The target was the nitrogen fixation protein NifX from a Nitrospinota bacterium: MRVAFATKDGVSVNDHFGWARDFLLYDVSADGTSKAGKITFDGGELDERGNDDKLSGKIDALAGCHIVYSEAIGGSAAARLTNRKILPMVARDERSITGILDMVKTALSGPTPPWLRKITQTSDPSRFDRFDEEDGD

The starting binder was an antibody Fv: VH: QVQLQQSGAELVRAGSSVKMSCKASGYTFTRHIMNWVKQRPGQGLEWIGYISPRRGYTSYNEKFKGKTTLTVDRSSSTAYMQLRSLTSEDAAVYFCARELNLNTPNPADGFDSWGQGTTLTVSS VL: DIQMTQTTSSLSASLGDRVTISCRASQDVSFFLNWYQQKPDGTVKLLIYYADILHSGVPSRFSGSGSGTDYSLTISNLEHEDIATYFCQQRLATPFTFGGGTKLEIK

The two are predicted to dock like this:
């Protein structure tokens, strides 16, 4: 699975999703983790109460991620991520990227967690209909 | 076996402060986020905020940011909530409630254990 | 803030009945929804988390369902111990808001 981290320093989850300029991407399995890349957004002036079109660009760039960790996220951004099958998570205790990767790897080594089942379910064709809707209003 | 034992009822003058406690037992205190919830008589539940006992990180409902301070004492497995500048609107029952285990990245964990509540009465 | 609405504030039913309590969010909460039971003595218990997962020790006659903005708690084979107020809570974003509650009484 692929996990993205909103980060200012490359080692901790310490940025708000809507305001974050940098996301580090990792691939995680029960067998280990590997860095998958970095996404950078120009203009750290984005806010979750601002232009939805700018937020849409950020969410689109994170397509293919299963989980996005941030220090905080607004309800609108969180809902739009879940509509793209991206689980929005807030780092409320463990904030180091390596620590969170260890937690995800451990979860993948055991029985499938309920929250993971819901975001990876593909038996509901209506979700794909919603996924194809774009920000055209 | 999991227990959250809250401090007793408080009668406090308007304008002053109160600090109430929530003592945890039967589990590893630092592995579960502690939440605080307000309930005025005959009314619904209102989330105040949470604290991570391991790191001390907090998040507050904006309505309670100037009103409330959440702290922990790890050595006694006790969470505290201080309310300041009390008014009649602060008169309520206050609950502490822990979340399910932090060892999994589960963002939707419920509040699986609740304290018995602390009743706060505010006198003029 | 995400507003949670339980339009039915009180509900009367008979022993053995099947009841459904509704909860509506002001925006999509994507299964980040919990259900709690508050007994008349004030004690609060978790029933359902993540929309439809039964908490350990909760009787199987309780179930949750829904998606998007619309969620429900169903109680089958109603018993005297089910006299309580039922609250939904969203966990998608802070503040983690609750519904206004639905008080269940047994005739």
């Amino acid at each position: 699975m692929r996990v993205a981290f909103a980060t200012k320093d490359g080692v901790s989850v310490n940025d708000h999703f809507g305001w974050a300029r940098d996301f580090l991407l990792y691939d995680v399995s029960a067998d280990g983790t590997s860095k998958a890349g970095k996404i950078t957004f120009d203009g750290g002036e984005l806010d979750e109460r601002g232009n939805d079109d700018k937020l849409s660009g950020k969410i689109d760039a994170l397509a293919g991620c299963h989980i996005v960790y941030s220090e905080a996220i607004g309800g609108s951004a969180a809902a739009r991520l879940t509509n793209r099958k991206i689980l929005p998570m807030v780092a409320r205790d463990e904030r180091s990227i390596t620590g969170i990767l260890d937690m995800v790897k451990t979860a993948l080594s055991g029985p499938t967690p309920p929250w993971l089942r819901k975001i990876t379910q593909t038996s509901d064709p209506s979700r794909f209909d919603r996924f194809d809707e774009e920000d055209g209003d | 076996q999991v227990q959250l034992q809250q401090s007793g009822a408080e009668l406090v003058r308007a304008g002053s402060s109160v600090k109430m406690s929530c003592k945890a037992s039967g589990y590893t205190f630092t592995r579960h986020i502690m939440n605080w919830v307000k309930q005025r008589p005959g009314q619904g539940l209102e989330w105040i905020g949470y604290i991570s006992p391991r790191r001390g990180y907090t998040s507050y409902n904006e309505k309670f940011k100037g009103k409330t301070t959440l702290t922990v004492d790890r050595s006694s497995s006790t969470a505290y909530m201080q309310l300041r500048s009390l008014t009649s609107e602060d008169a309520a029952v206050y609950f502490c409630a822990r979340e399910l285990n932090l060892n999994t990245p589960n963002p939707a964990d419920g509040f699986d254990s609740w304290g018995q509540g602390t009743t706060l009465t505010v006198s003029s | 803030d995400i507003q949670m609405t339980q339009t039915t504030s009180s509900l009367s039913a008979s022993l053995g009945d099947r009841v459904t309590i509704s909860c509506r969010a002001s925006q999509d909460v994507s299964f980040f929804l919990n259900w709690y039971q508050q007994k008349p003595d004030g004690t609060v218990k978790l029933l359902i988390y993540y929309a439809d997962i039964l908490h350990s020790g909760v009787p199987s006659r309780f179930s949750g369902s829904g998606s998007g903005t619309d969620y429900s708690l169903t109680i089958s084979n109603l018993e005297h111990e089910d006299i309580a107020t039922y609250f939904c809570q969203q966990r998608l974003a802070t503040p983690f808001t609750f519904g206004g509650g639905t008080k269940l009484e047994i005739k």

Binder residues are marked HC (heavy chain) or LC (light chain) and numbered sequentially along each chain; unmarked residues belong to the target. The site comprised a charged loop (R92 to R95), strand residues L87 to M89, and neighbouring helices bearing A78, M103, W115 and K118. All structures and outcomes were computed rather than measured, so real binding may differ. Each variant was compared with the template, the best design up to that point.

The first variant combined HC R54→K and HC E99→Y, and the predicted result was a large loss of binding. HC R54 had formed salt bridges with D93 and E94, whereas lysine only grazed D93. Tyrosine lay against R92 but lacked the glutamate's charge. HC D109 paired with R92 instead, apparently without making up the loss.

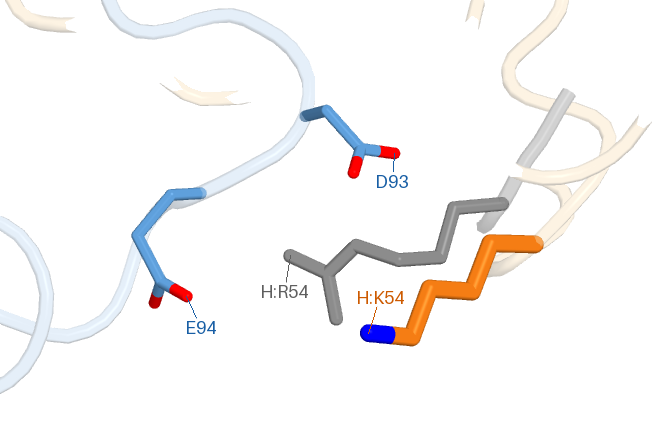
HC R54→K near D93 and E94, with the old side chain gray, the new one orange and target residues blue. Here and below, any dashes link polar atoms that lie close in one sampled model; only those that persist from model to model count as bonds in the text.

With HC A108→P and LC I53→E, binding was expected to improve. The proline met R92, where alanine had made no steady contact. The glutamate kept the isoleucine's contact with P114 and added salt bridges to R117 and K118, a natural match for this basic helix. HC N106 also gained a hydrogen bond to W115. This variant became the template.

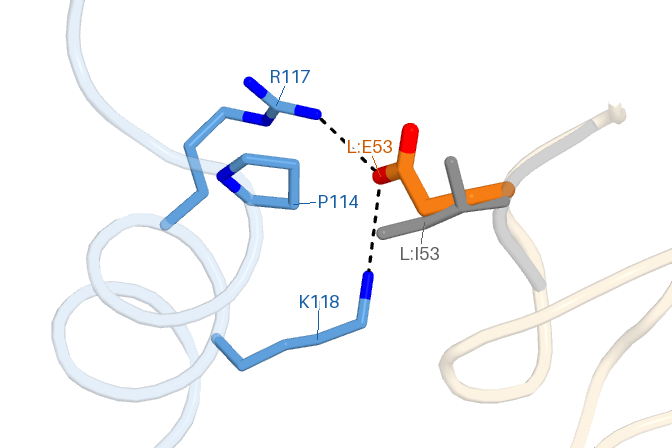
LC I53→E beside P114, R117 and K118.

HC Y57→L with LC S30→K amounted to a predicted downgrade. The tyrosine ring had spanned D93 and R95, but the smaller leucine reached only R95. Lysine touched T82 as serine had, so reduced coverage of the loop was a plausible cause.

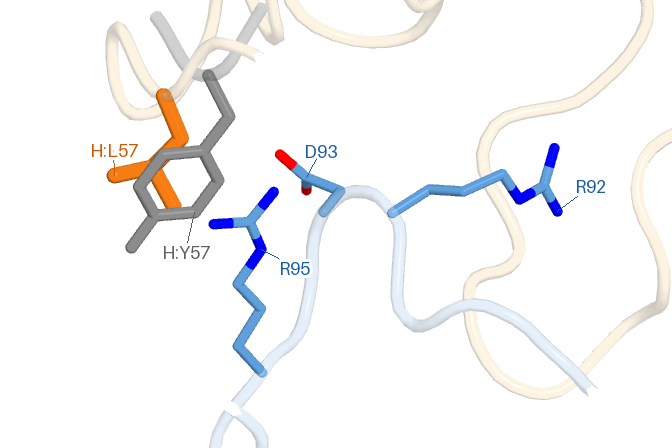
HC Y57→L near R92, D93 and R95.

For HC S52→Q with LC F31→L, modelled affinity sank far below the template's. Glutamine preserved the hydrogen bond to D93, while leucine kept the phenylalanine's contact with K118 but lost T122. These modest changes did not readily explain so large a fall.

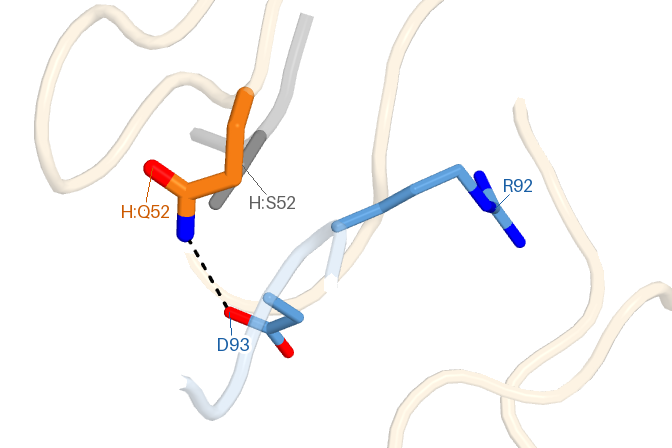
HC S52→Q beside R92 and D93.

The next variant carried HC R55→L and LC L92→R, and the computed result was a heavy loss. Removing HC R55 broke a salt bridge with E94 and loosened contact with D93. LC L92 had rested on A78 and P88, a nonpolar surface presumably ill suited to a charge, and arginine retained only A78. HC P108 also lost R92.

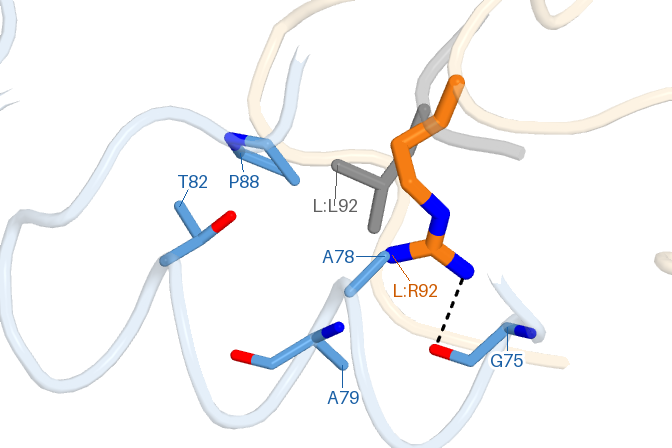
LC L92→R among G75, A78, A79, T82 and P88.

With HC S52→T and HC T104→R, predicted binding was essentially unchanged. Threonine at HC 52 kept the hydrogen bond to D93 and added contact with R92. HC T104 had touched E94 and M103, whereas arginine merely brushed M103. A gain and a loss may have cancelled.

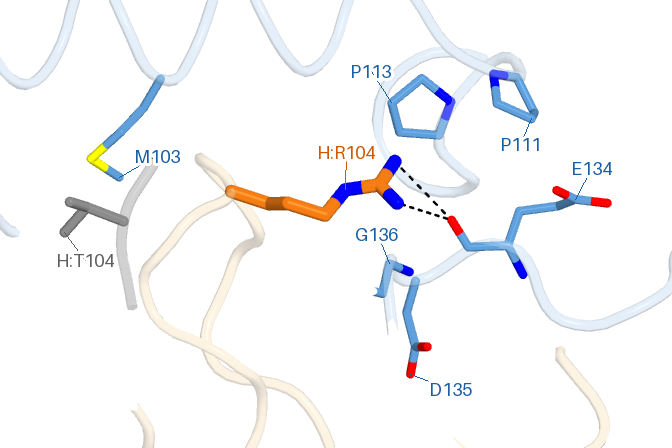
HC T104→R near M103, P111, P113 and E134 to G136, with the old binder laid onto the new pose.

HC Y50→L with LC Y50→F was a severe downgrade in the prediction. The HC tyrosine had lain against R92, as aromatic rings often do with arginine, and leucine scarcely reached it. HC P108 lost R92 too, and HC Y57 lost D93. The LC phenylalanine kept P114 and K118 and added W115, so the HC substitution seemed the likelier culprit.

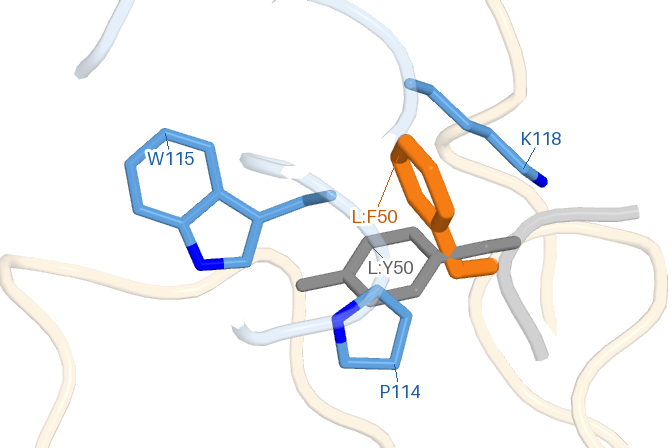
LC Y50→F against P114, W115 and K118.

When HC S52→T was paired with HC N106→S, expected affinity rose above the template's. Threonine again held D93 while reaching R92, probably through its extra methyl group. Serine traded the asparagine's hydrogen bond to W115 for simple contact, and LC Q27 gained a hydrogen bond to the G75 backbone. Both substitutions were carried forward.

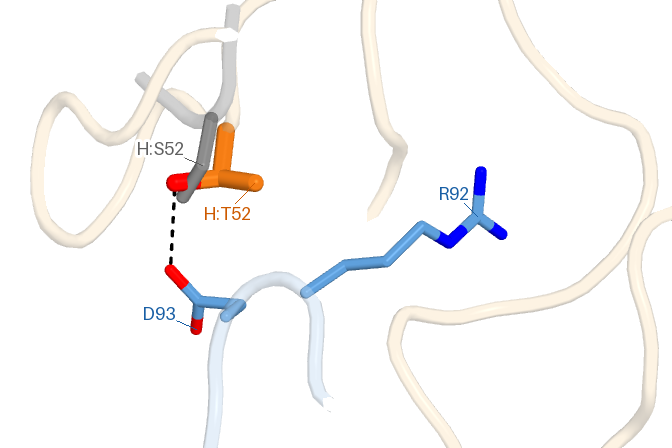
HC S52→T beside R92 and D93.

The reversions HC T52→S and LC E53→I gave a predicted loss. Serine still bonded to D93 but gave up R92, and isoleucine kept P114 but could not form the salt bridge to K118. This supported the earlier substitutions without separating their contributions.

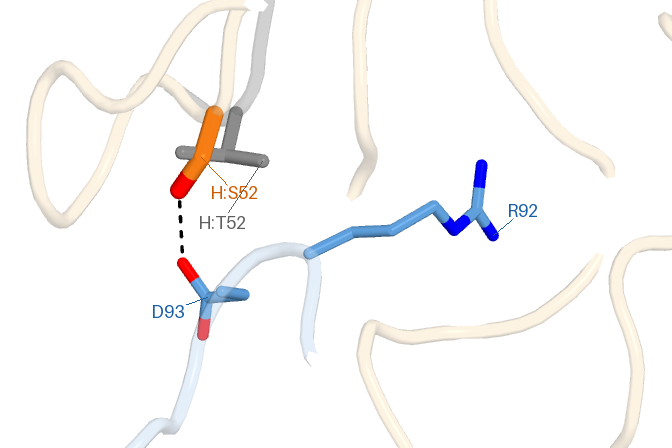
HC T52→S beside R92 and D93.

With LC S30→G and LC F32→L, modelled binding improved. The smaller residues largely withdrew from T82 and L87, respectively. LC Q27 moved from G75 to A79, LC I2 met G75 and HC T104 touched E94, while HC R54 lost D93. Less bulk may have let the binder settle differently, though the contacts gave no clear explanation. This variant became the template.

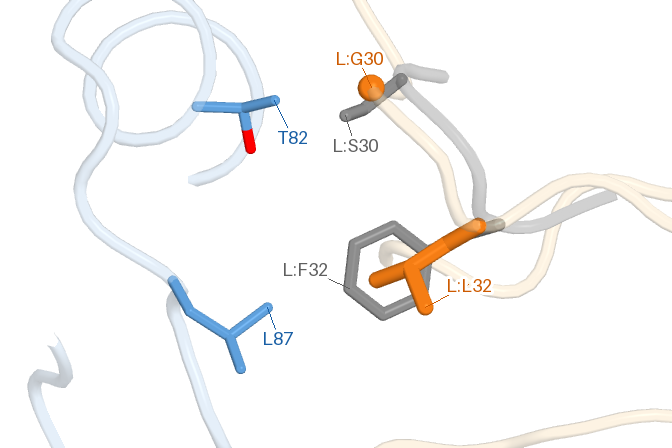
LC F32→L and LC S30→G near L87 and T82.

HC P107→F with LC L32→W was a computed step down. Phenylalanine added I67 to the proline's contacts with L87, M89 and W115, and tryptophan reached L87 and M89. However, HC R55 lost its salt bridge to E94, HC T104 lost E94 and HC P105 lost W115. Two large rings on one patch may have displaced their neighbours.

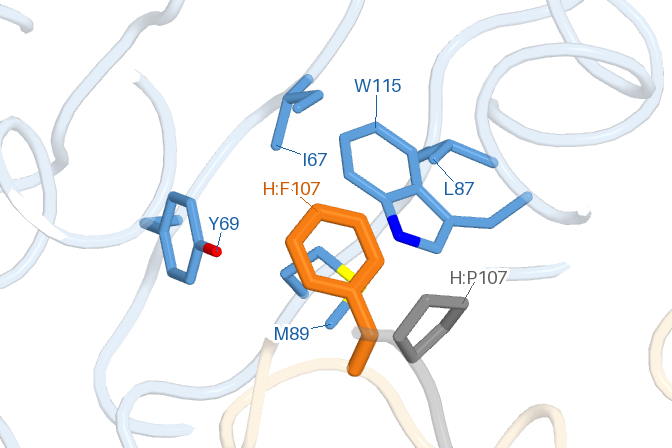
HC P107→F among I67, Y69, L87, M89 and W115.

For HC N103→F with LC F96→Y, predicted affinity stayed about level. The asparagine had only skimmed R92 to E94, and its replacement made no steady contact. Either ring at LC 96 lay at the fringe of R92. Both positions appeared peripheral, although HC T104 lost M103.

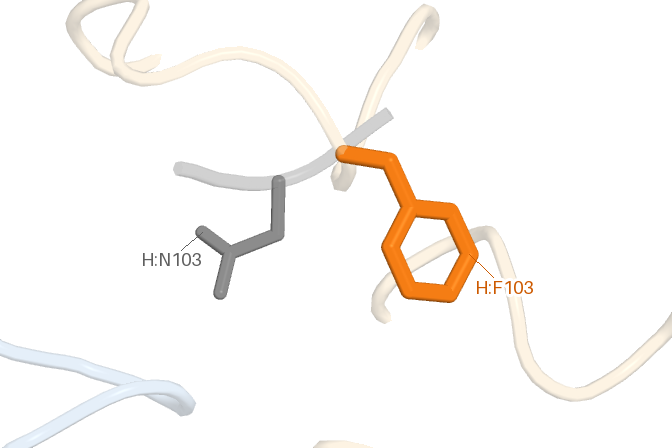
HC N103→F, with the old binder laid onto the new pose and no target residue close enough to draw.

HC N103→P with HC T104→P gave approximate parity in the model. The first proline lightly touched W115, and the second kept M103 while giving up E94 and I100. This stretch of CDR-H3 seemed to tolerate a stiffer backbone.

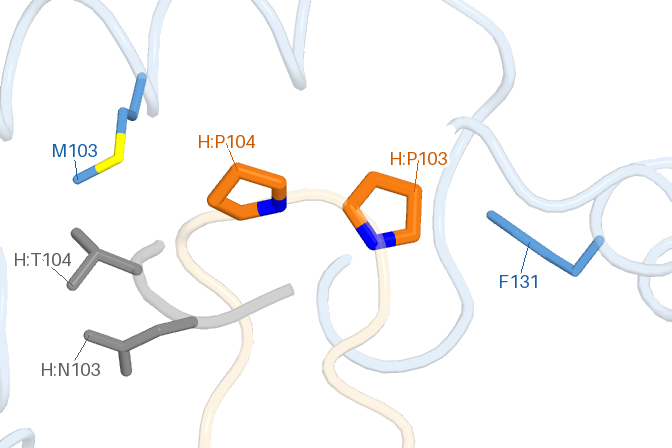
HC T104→P and HC N103→P near M103 and F131, with the old binder laid onto the new pose.

With HC N103→S and LC R91→G, expected binding was again little changed. Serine stayed at the margin of R92 and D93. Glycine removed a positive charge close to R92, and HC R54 regained D93, but relieving the apparent repulsion brought no evident benefit.

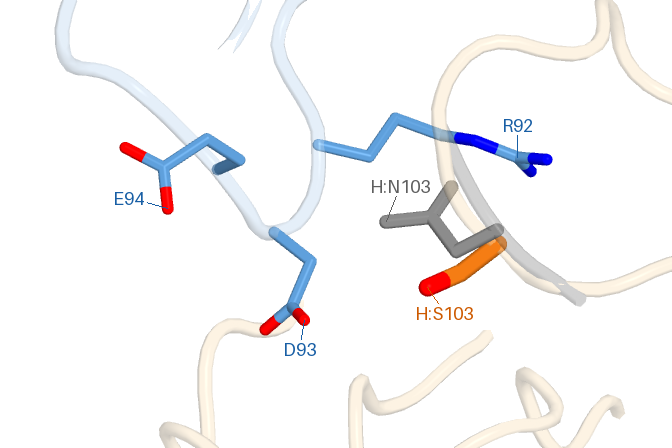
HC N103→S near R92, D93 and E94.

The best design, predicted to bind far better than the start and with a confidently modelled interface, carried HC S52→T, HC N106→S, HC A108→P, LC S30→G, LC F32→L and LC I53→E: VH: QVQLQQSGAELVRAGSSVKMSCKASGYTFTRHIMNWVKQRPGQGLEWIGYITPRRGYTSYNEKFKGKTTLTVDRSSSTAYMQLRSLTSEDAAVYFCARELNLNTPSPPDGFDSWGQGTTLTVSS VL: DIQMTQTTSSLSASLGDRVTISCRASQDVGFLLNWYQQKPDGTVKLLIYYADELHSGVPSRFSGSGSGTDYSLTISNLEHEDIATYFCQQRLATPFTFGGGTKLEIK

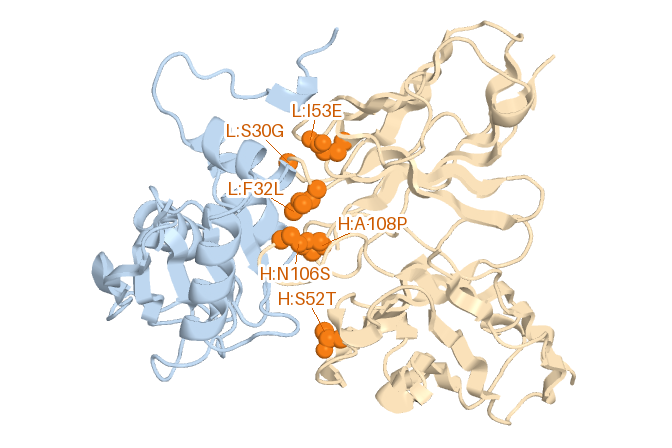
The final complex, with the target pale blue, the binder pale orange and side chains that differ from the start as orange spheres.

Overall, the predictions favored a binder that enclosed the charged loop. R92 was best served by acidic HC E99, aromatic HC Y50 and compact HC T52 and HC P108. D93 to R95 suited a small hydrogen-bonding residue at HC 52, arginines at HC 54 and HC 55, and a ring at HC 57. On the basic helix, the favored partners were acids at LC 52 and LC 53 for R117 and K118, with rings at LC 31 and LC 50 against W115 and K118.

The nonpolar surfaces suited moderate side chains: HC P105 on M103 and V104, HC P107 on L87 and M89, and LC L92 on A78 and P88, with little bulk at LC 30 and LC 32. HC 103 and HC 104 were permissive. Because substitutions came in pairs, individual assignments remained inferences, but the predictions argued against removing salt bridges, replacing the loop-facing tyrosines with leucine, placing a charge at LC 92 or crowding L87 and M89 with large rings.